A nanobody against a sea urchin Required for excision 1-B domain-containing protein

The target, from Euechinoidea and possibly a single domain of the protein: MKDEGPQTMLHEFYSLQEERVKVYKLLDEGHKAYLNTSPDYDFEAYRQVVHDRTEDFKRISQRIISIEAAFREEYQKVAVADCLKKIQEAEQDKLEKTAAFQLTKQKLQDEPGCDEFKREVSDLKNGLAQVMEKITDAMEDMKYETEGL

The starting nanobody: QVQLVESGGGSVQAGGSLRLSCAASGNIYRFIGMGWFRQAPGKEREGVAALDQLFRGTYYADSVKGRFTVSLDNAKNTVYLQMNSLKPEDTALYYCAATYSFGIDDYLSPSEYSYWGQGTQVTVSA

Structure prediction before any mutation:
Amino acid sequence: MKDEGPQTMLHEFYSLQEERVKVYKLLDEGHKAYLNTSPDYDFEAYRQVVHDRTEDFKRISQRIISIEAAFREEYQKVAVADCLKKIQEAEQDKLEKTAAFQLTKQKLQDEPGCDEFKREVSDLKNGLAQVMEKITDAMEDMKYETEGL
Amino acid sequence: QVQLVESGGGSVQAGGSLRLSCAASGNIYRFIGMGWFRQAPGKEREGVAALDQLFRGTYYADSVKGRFTVSLDNAKNTVYLQMNSLKPEDTALYYCAATYSFGIDDYLSPSEYSYWGQGTQVTVSA
Repeated sequence: MKDEGPQTMLHEFYSLQEERVKVYKLLDEGHKAYLNTSPDYDFEAYRQVVHDRTEDFKRISQRIISIEAAFREEYQKVAVADCLKKIQEAEQDKLEKTAAFQLTKQKLQDEPGCDEFKREVSDLKNGLAQVMEKITDAMEDMKYETEGL
Repeated sequence: QVQLVESGGGSVQAGGSLRLSCAASGNIYRFIGMGWFRQAPGKEREGVAALDQLFRGTYYADSVKGRFTVSLDNAKNTVYLQMNSLKPEDTALYYCAATYSFGIDDYLSPSEYSYWGQGTQVTVSA
């Protein structure tokens, strides 16, 4: 009976991470569609995309926090819980950088010759690549720490 | 590492005006939400005025509507709060706050904001 609780929560975690990838894709598609409405931007459609996808991110994050707590407190798997915490911190950073990236891309589209906005978009692209690498590394650590489950 | 520094606080008589400034160490055009909050002695911190950069909106507490105006100057990297027709009830420590968060439900809620200044005191005499 020892193996169904932790393995079930681990499976749920990976399913939630897959869902998070899909939510990011929908957010990106909605933003691209929004940028294509220039110069008469459809703020209402984009607002709805942001609202719906943010509700998805909140639900996913809240459930993973609960899974972390179970691994730490119920299953006494502190190393697994620490991996989950690292992943959640990096995912929060990714979402914040994504928001800044979408906002700055619109500013650049409105002022395409602005070197400051060009530099900021490039910096945010690099920052996103770095945080995604951090998530990948933490996910690999997670696999290592869960091999014996 | 974002630092927010308020200035422009002081003492003024009722009916007077003050303009608060908030200088940011990073580019303010990256923030989704920026706003002004205040805390009077013995009270909870409350939202006063805020900007929504993503959807280009402004929000005001009912108690300050028509008297206060929030604005942004990207070139100066500064957020302003123009406070007119000041009342003794406006006496408080005023904070600038900012966030990168998506999906803000209430731009006047302190819980939506991650970055805070140290505050500047505004005192309004009867």

The site was largely helical. One part included target Phe43, Tyr46, Arg47 and Val50, and another ran from Glu96 to Glu120, mixing alanines and Leu103 with charged residues. Numbering is sequential along each chain and follows no antibody scheme. All structures and outcomes here were predicted, and none was measured. Each mutant was compared with the template, meaning the best design up to that point.

1. Arg56 to Tyr, in the binder's CDR2, was computed to be unfavorable. The arginine had rested against target Phe43 and formed a salt bridge with Asp110. The mutant had no reliable pose, but losing that charge pair was a plausible cause.

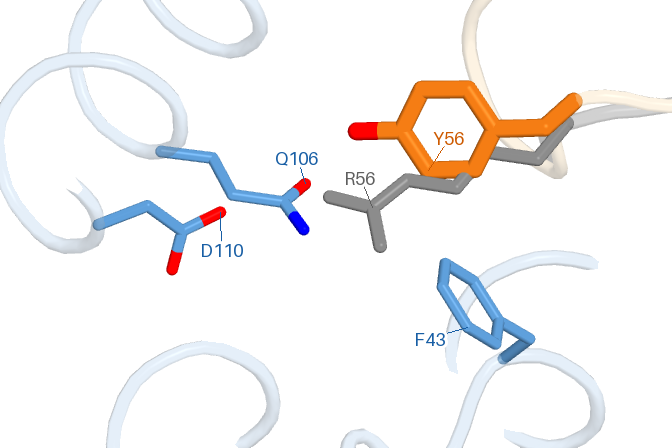
Arg56 to Tyr, overlaid on the earlier pose near target Phe43, Gln106 and Asp110, with the old side chain gray, the new orange and target residues blue. The close-ups each come from a single predicted structure, whose polar contacts are dashed; only those that persist from model to model count as bonds in the text.

2. Phe55 to Leu, also in CDR2, came out as strongly unfavorable. The ring had lain against target Tyr46, Arg47 and Val50, and with leucine the binder could not be placed with confidence. A greasy side chain was apparently not enough for this patch.

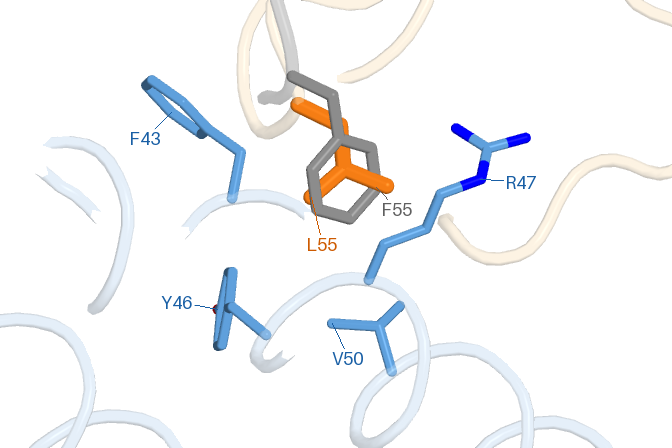
Phe55 to Leu beside target Phe43, Tyr46, Arg47 and Val50.

3. Pairing Asn27 to Ile, in CDR1, with Phe55 to Leu was computed to be very unfavorable, and no dependable pose emerged. Isoleucine could not make Asn27's side-chain hydrogen bond to target Glu120, but Leu55 alone had already cost a great deal.

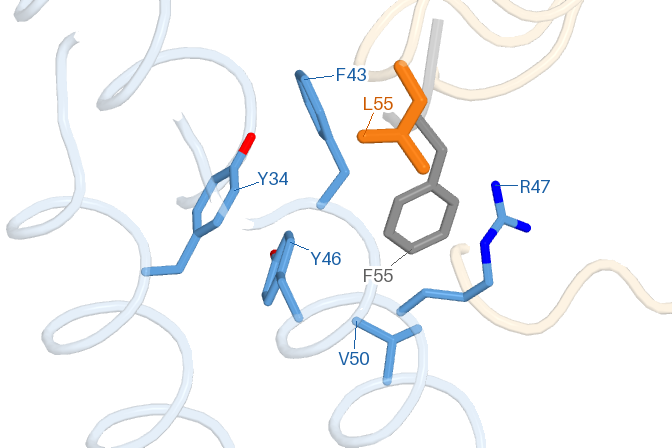
Phe55 to Leu, overlaid on the earlier pose near target Phe43, Tyr46, Arg47 and Val50.

4. Tyr29 to Val in CDR1, with Phe102 to Met in CDR3, was computed to be favorable and became the template. Tyr29 had touched target Lys107, Glu116, Phe117 and Glu120, hydrogen bonding to Glu116; valine reached only Glu120. Met102 kept target Leu27, Val50 and Ala99 but lost Leu95. Fewer contacts did not explain a gain, though flexible methionine may have fitted that hydrophobic surface more easily.

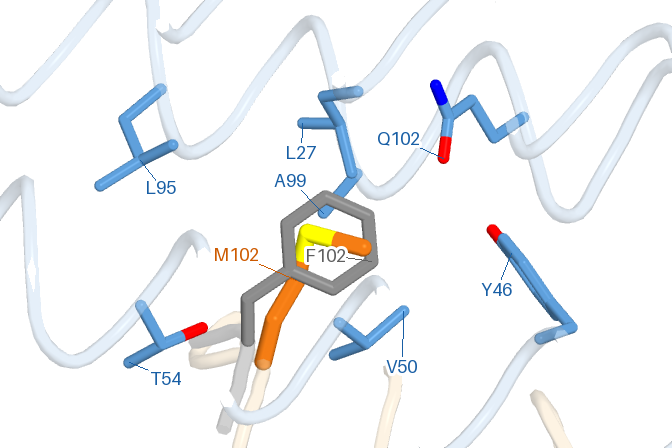
Phe102 to Met among target Leu27, Val50, Leu95 and Ala99.

5. For Gln53 to Gly, in CDR2, the prediction was sharply unfavorable. The glutamine had leaned on target Leu103 and hydrogen bonded to Lys107. Glycine, which left the pose uncertain, offered no side chain for either job and may also have loosened the loop.

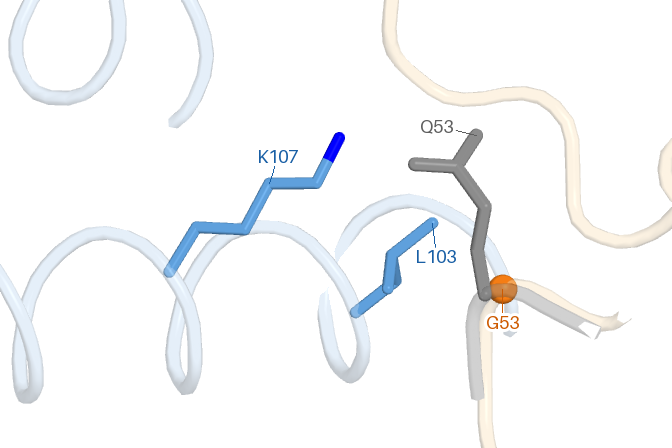
Gln53 to Gly near target Leu103 and Lys107.

6. Asn27 to His with Ile32 to Val was computed to be about neutral, so the template stood. Histidine kept the hydrogen bond to target Glu120 and added one to Glu116, while binder Val29 picked up target Lys107. Val32 only grazed target Ala99 and Leu103, where isoleucine had packed. Gains and losses may have cancelled.

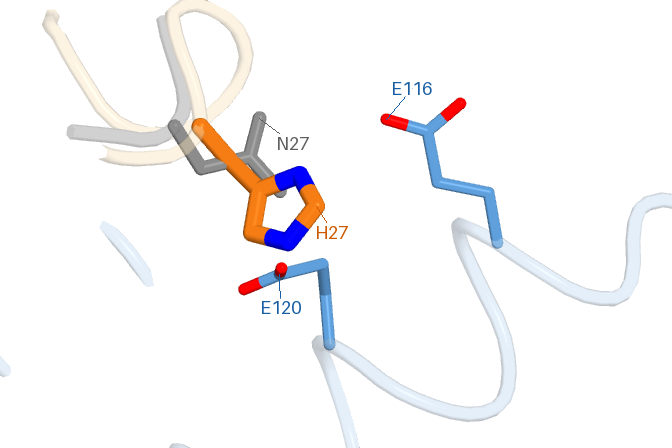
Asn27 to His beside target Glu116 and Glu120.

7. Gln53 to Glu made little computed difference and was not kept. Contact with target Leu103 persisted, the hydrogen bond to Lys107 became a salt bridge, and the pose shifted. Considering glycine too, the position seemed to need reach and a polar tip more than a charge.

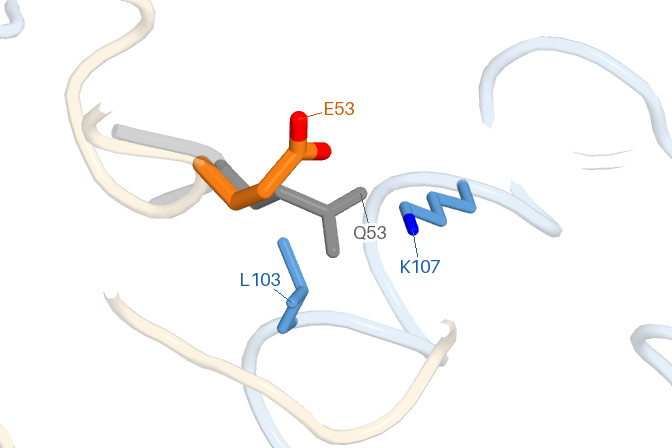
Gln53 to Glu near target Leu103 and Lys107.

8. Arg30 to Thr, in CDR1, was computed to be favorable and was carried forward. Arginine had touched target Ala100 and Leu124 and formed a salt bridge with Glu120; threonine simply rested against Glu120. Elsewhere, the binder's Val29 backbone gained a hydrogen bond to target Lys107, its Tyr100 met target Ala100, and its Tyr115 hydrogen bonded to target Glu96. The shorter side chain probably let neighboring parts of the binder settle closer.

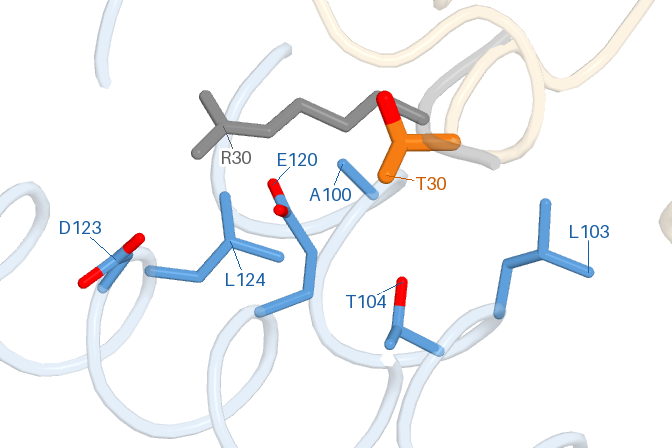
Arg30 to Thr near target Ala100, Glu120 and Leu124.

9. A strongly unfavorable prediction followed Phe55 to Trp with Met102 to Thr. Phe55 had covered target Tyr46, Arg47 and Val50, and Met102 had touched Val50 and Ala99; the mutant lacked a trustworthy pose. Tryptophan may have been too bulky, or threonine too short and polar, but the effects could not be separated.

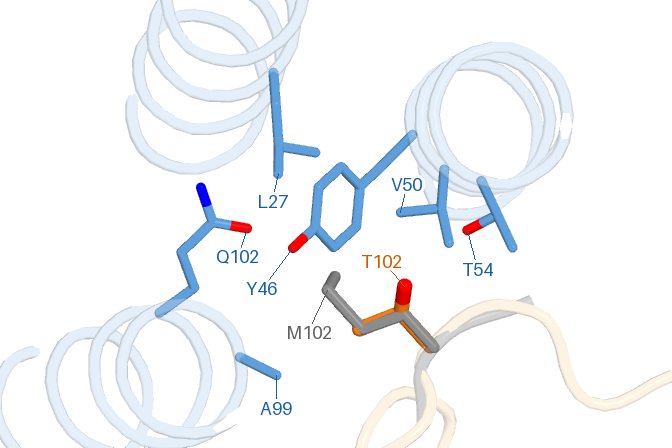
Met102 to Thr, overlaid on the earlier pose near target Leu27, Val50 and Ala99.

10. Tyr107 to Phe, in the binder's CDR3, was computed to be favorable and entered the template. Neither residue made lasting contact with the target, so the interface offered no explanation. Removing the hydroxyl might have affected how the loop sat.

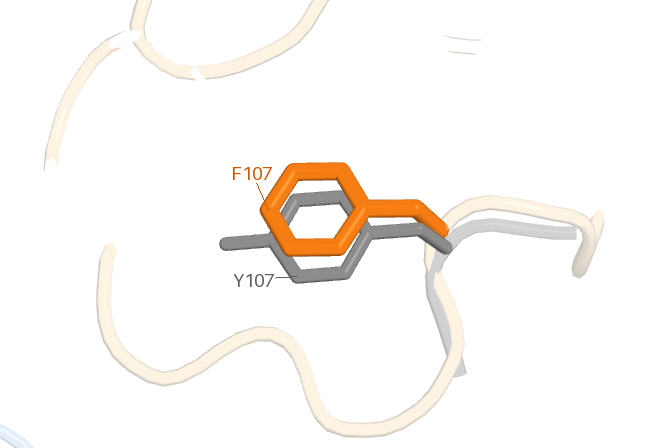
Tyr107 to Phe, with no target residue close enough to be drawn.

11. Val29 to Tyr with Asp105 to Pro also came out as favorable, and both were kept. Valine had touched target Lys107 and Phe117, with a backbone hydrogen bond to Lys107. The restored tyrosine lacked that bond but spread across Thr104, Lys107, Glu116, Phe117 and Glu120. Binder Asn27 lost a hydrogen bond it had by then made to target Glu116. Position 105, in CDR3, had no steady target contact before or after. Broader packing or a proline-stiffened loop could each have contributed.

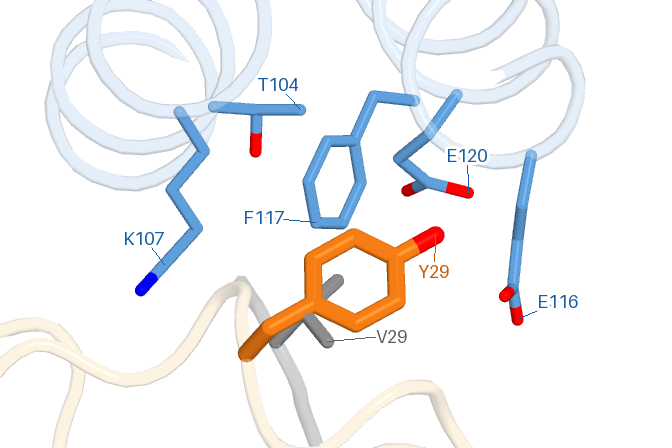
Val29 to Tyr among target Thr104, Lys107, Glu116, Phe117 and Glu120.

12. Phe55 to Met with Tyr100 to Arg was computed to be markedly unfavorable. Methionine retained target Tyr46, Arg47 and Val50 but lost Phe43, which the ring had also come to touch. Arg100 stayed against target Glu96 without forming a salt bridge and lost Ala100, while binder Tyr115 lost its hydrogen bond to Glu96. Both parts of the interface had thinned, so either substitution could have been responsible.

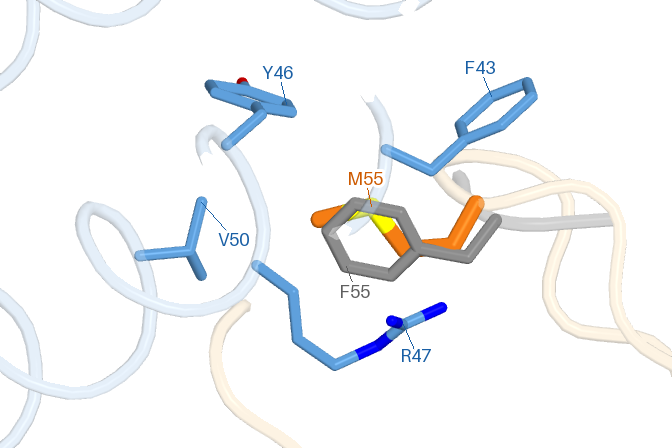
Phe55 to Met beside target Phe43, Tyr46, Arg47 and Val50.

13. Tyr100 to Glu with Gly103 to Asn, both in CDR3, was also predicted to be very unfavorable, with no convincing pose. Tyr100 had packed against target Glu96 and Ala100, and Gly103 had just brushed target Val50 and Thr54. Glutamate may have been repelled by Glu96, and asparagine may have lacked room.

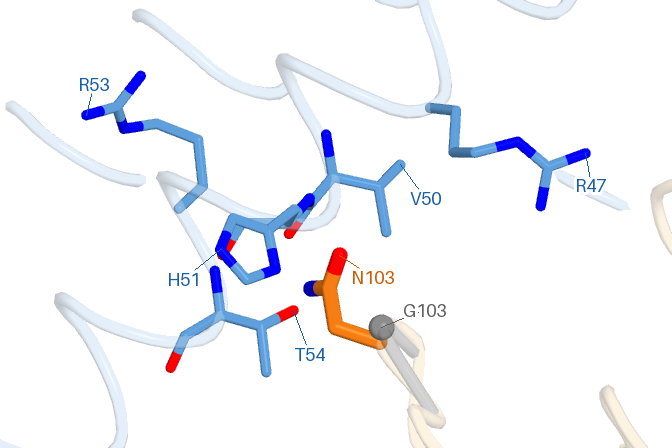
Gly103 to Asn, overlaid on the earlier pose near target Val50 and Thr54.

14. On its own, Phe55 to Ile was computed to be strongly unfavorable. Isoleucine still reached target Phe43 and Arg47 but gave up Tyr46 and Val50. As with leucine, a branched side chain seemed a poor replacement for a flat ring spanning the patch.

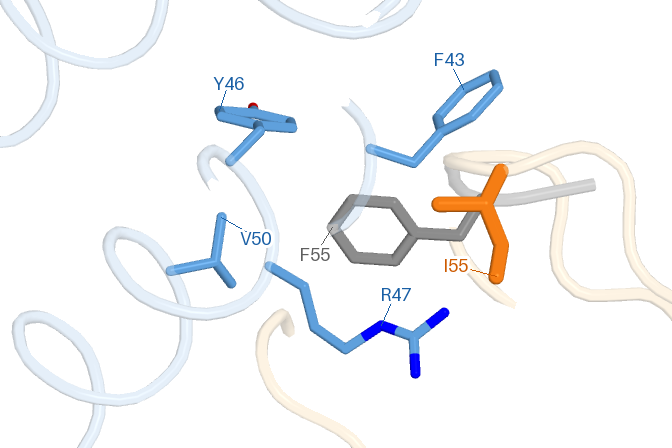
Phe55 to Ile beside target Phe43, Tyr46, Arg47 and Val50.

15. The prediction for Tyr100 to Trp with Tyr115 to Pro was unfavorable. Tryptophan kept target Glu96 but lost Ala100, and proline could not supply Tyr115's hydrogen bond to Glu96. CDR1 contacts changed too: Asn27 lost its bond to target Glu120, Tyr29 traded target Lys107 and Phe117 for Lys97 and Leu124, and Thr30 gained target Leu103. The two tyrosines may have helped hold the binder in register.

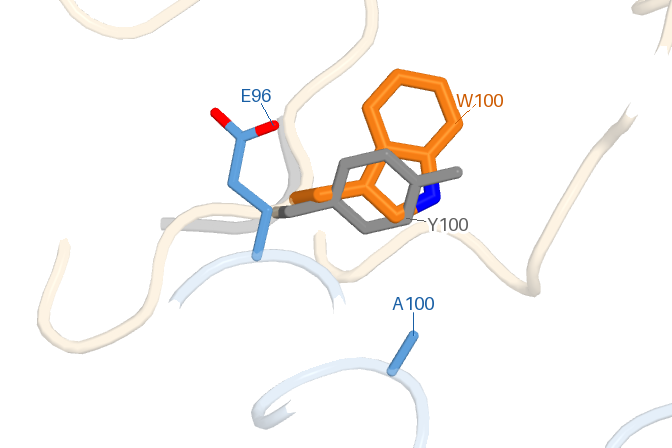
Tyr100 to Trp near target Glu96 and Ala100.

16. Phe55 to Met with Tyr100 to Glu was computed to be heavily unfavorable, and the binder took a different pose. Met55 left the patch around target Tyr46 for Ala129, Met132 and Glu133. Glu100 exchanged target Glu96 and Ala100 for a backbone hydrogen bond to target Lys105. Losing both rings apparently left too little to hold the original arrangement.

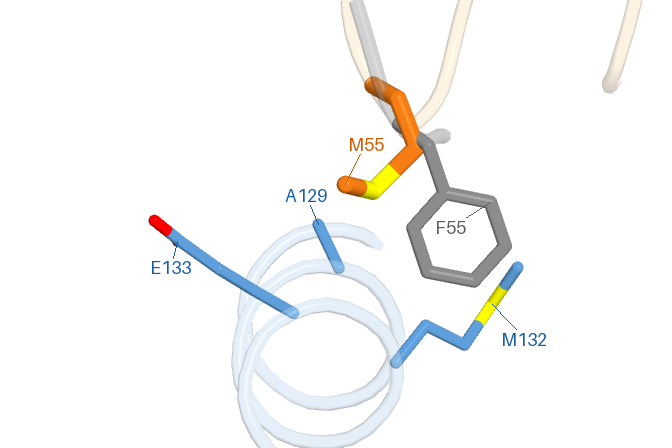
Phe55 to Met near target Ala129, Met132 and Glu133, with the old binder overlaid on the new pose.

The best design was mutant 11, computed to be far more favorable than the start, with a confidently predicted interface. It differed by Arg30 to Thr, Phe102 to Met, Asp105 to Pro and Tyr107 to Phe.

Its sequence: QVQLVESGGGSVQAGGSLRLSCAASGNIYTFIGMGWFRQAPGKEREGVAALDQLFRGTYYADSVKGRFTVSLDNAKNTVYLQMNSLKPEDTALYYCAATYSMGIPDFLSPSEYSYWGQGTQVTVSA

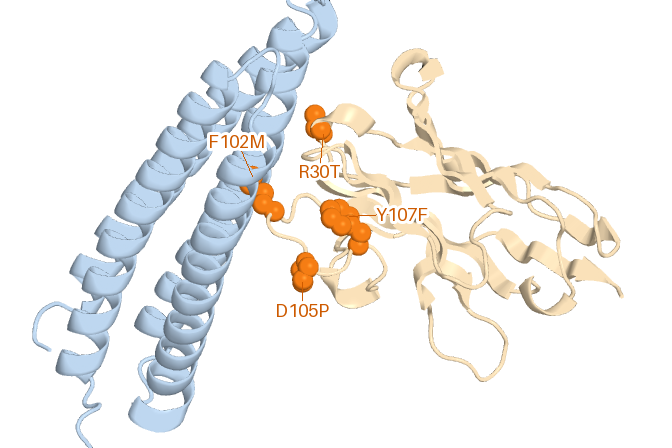
The final complex, with the target pale blue, the binder pale orange and side chains that differ from the start as orange spheres.

For this target, the predictions favored a CDR2 with phenylalanine at 55 across target Phe43, Tyr46, Arg47 and Val50, arginine at 56 facing Asp110, and glutamine or glutamate at 53 reaching Leu103 and Lys107. In CDR1 they favored threonine over arginine at 30, alongside Asn27 and Tyr29 near target Glu120 and Ile32 against Ala99 and Leu103. In CDR3 they favored Phe107, away from the interface, with hydrophobic Met102 against target Val50 and Ala99, and Tyr100 and Tyr115 at Glu96, although those three were only varied in combination. The clearest things to avoid were leucine or isoleucine at 55, glycine at 53 and tyrosine at 56, and every mutant that replaced Phe55 or Tyr100 was computed to be unfavorable.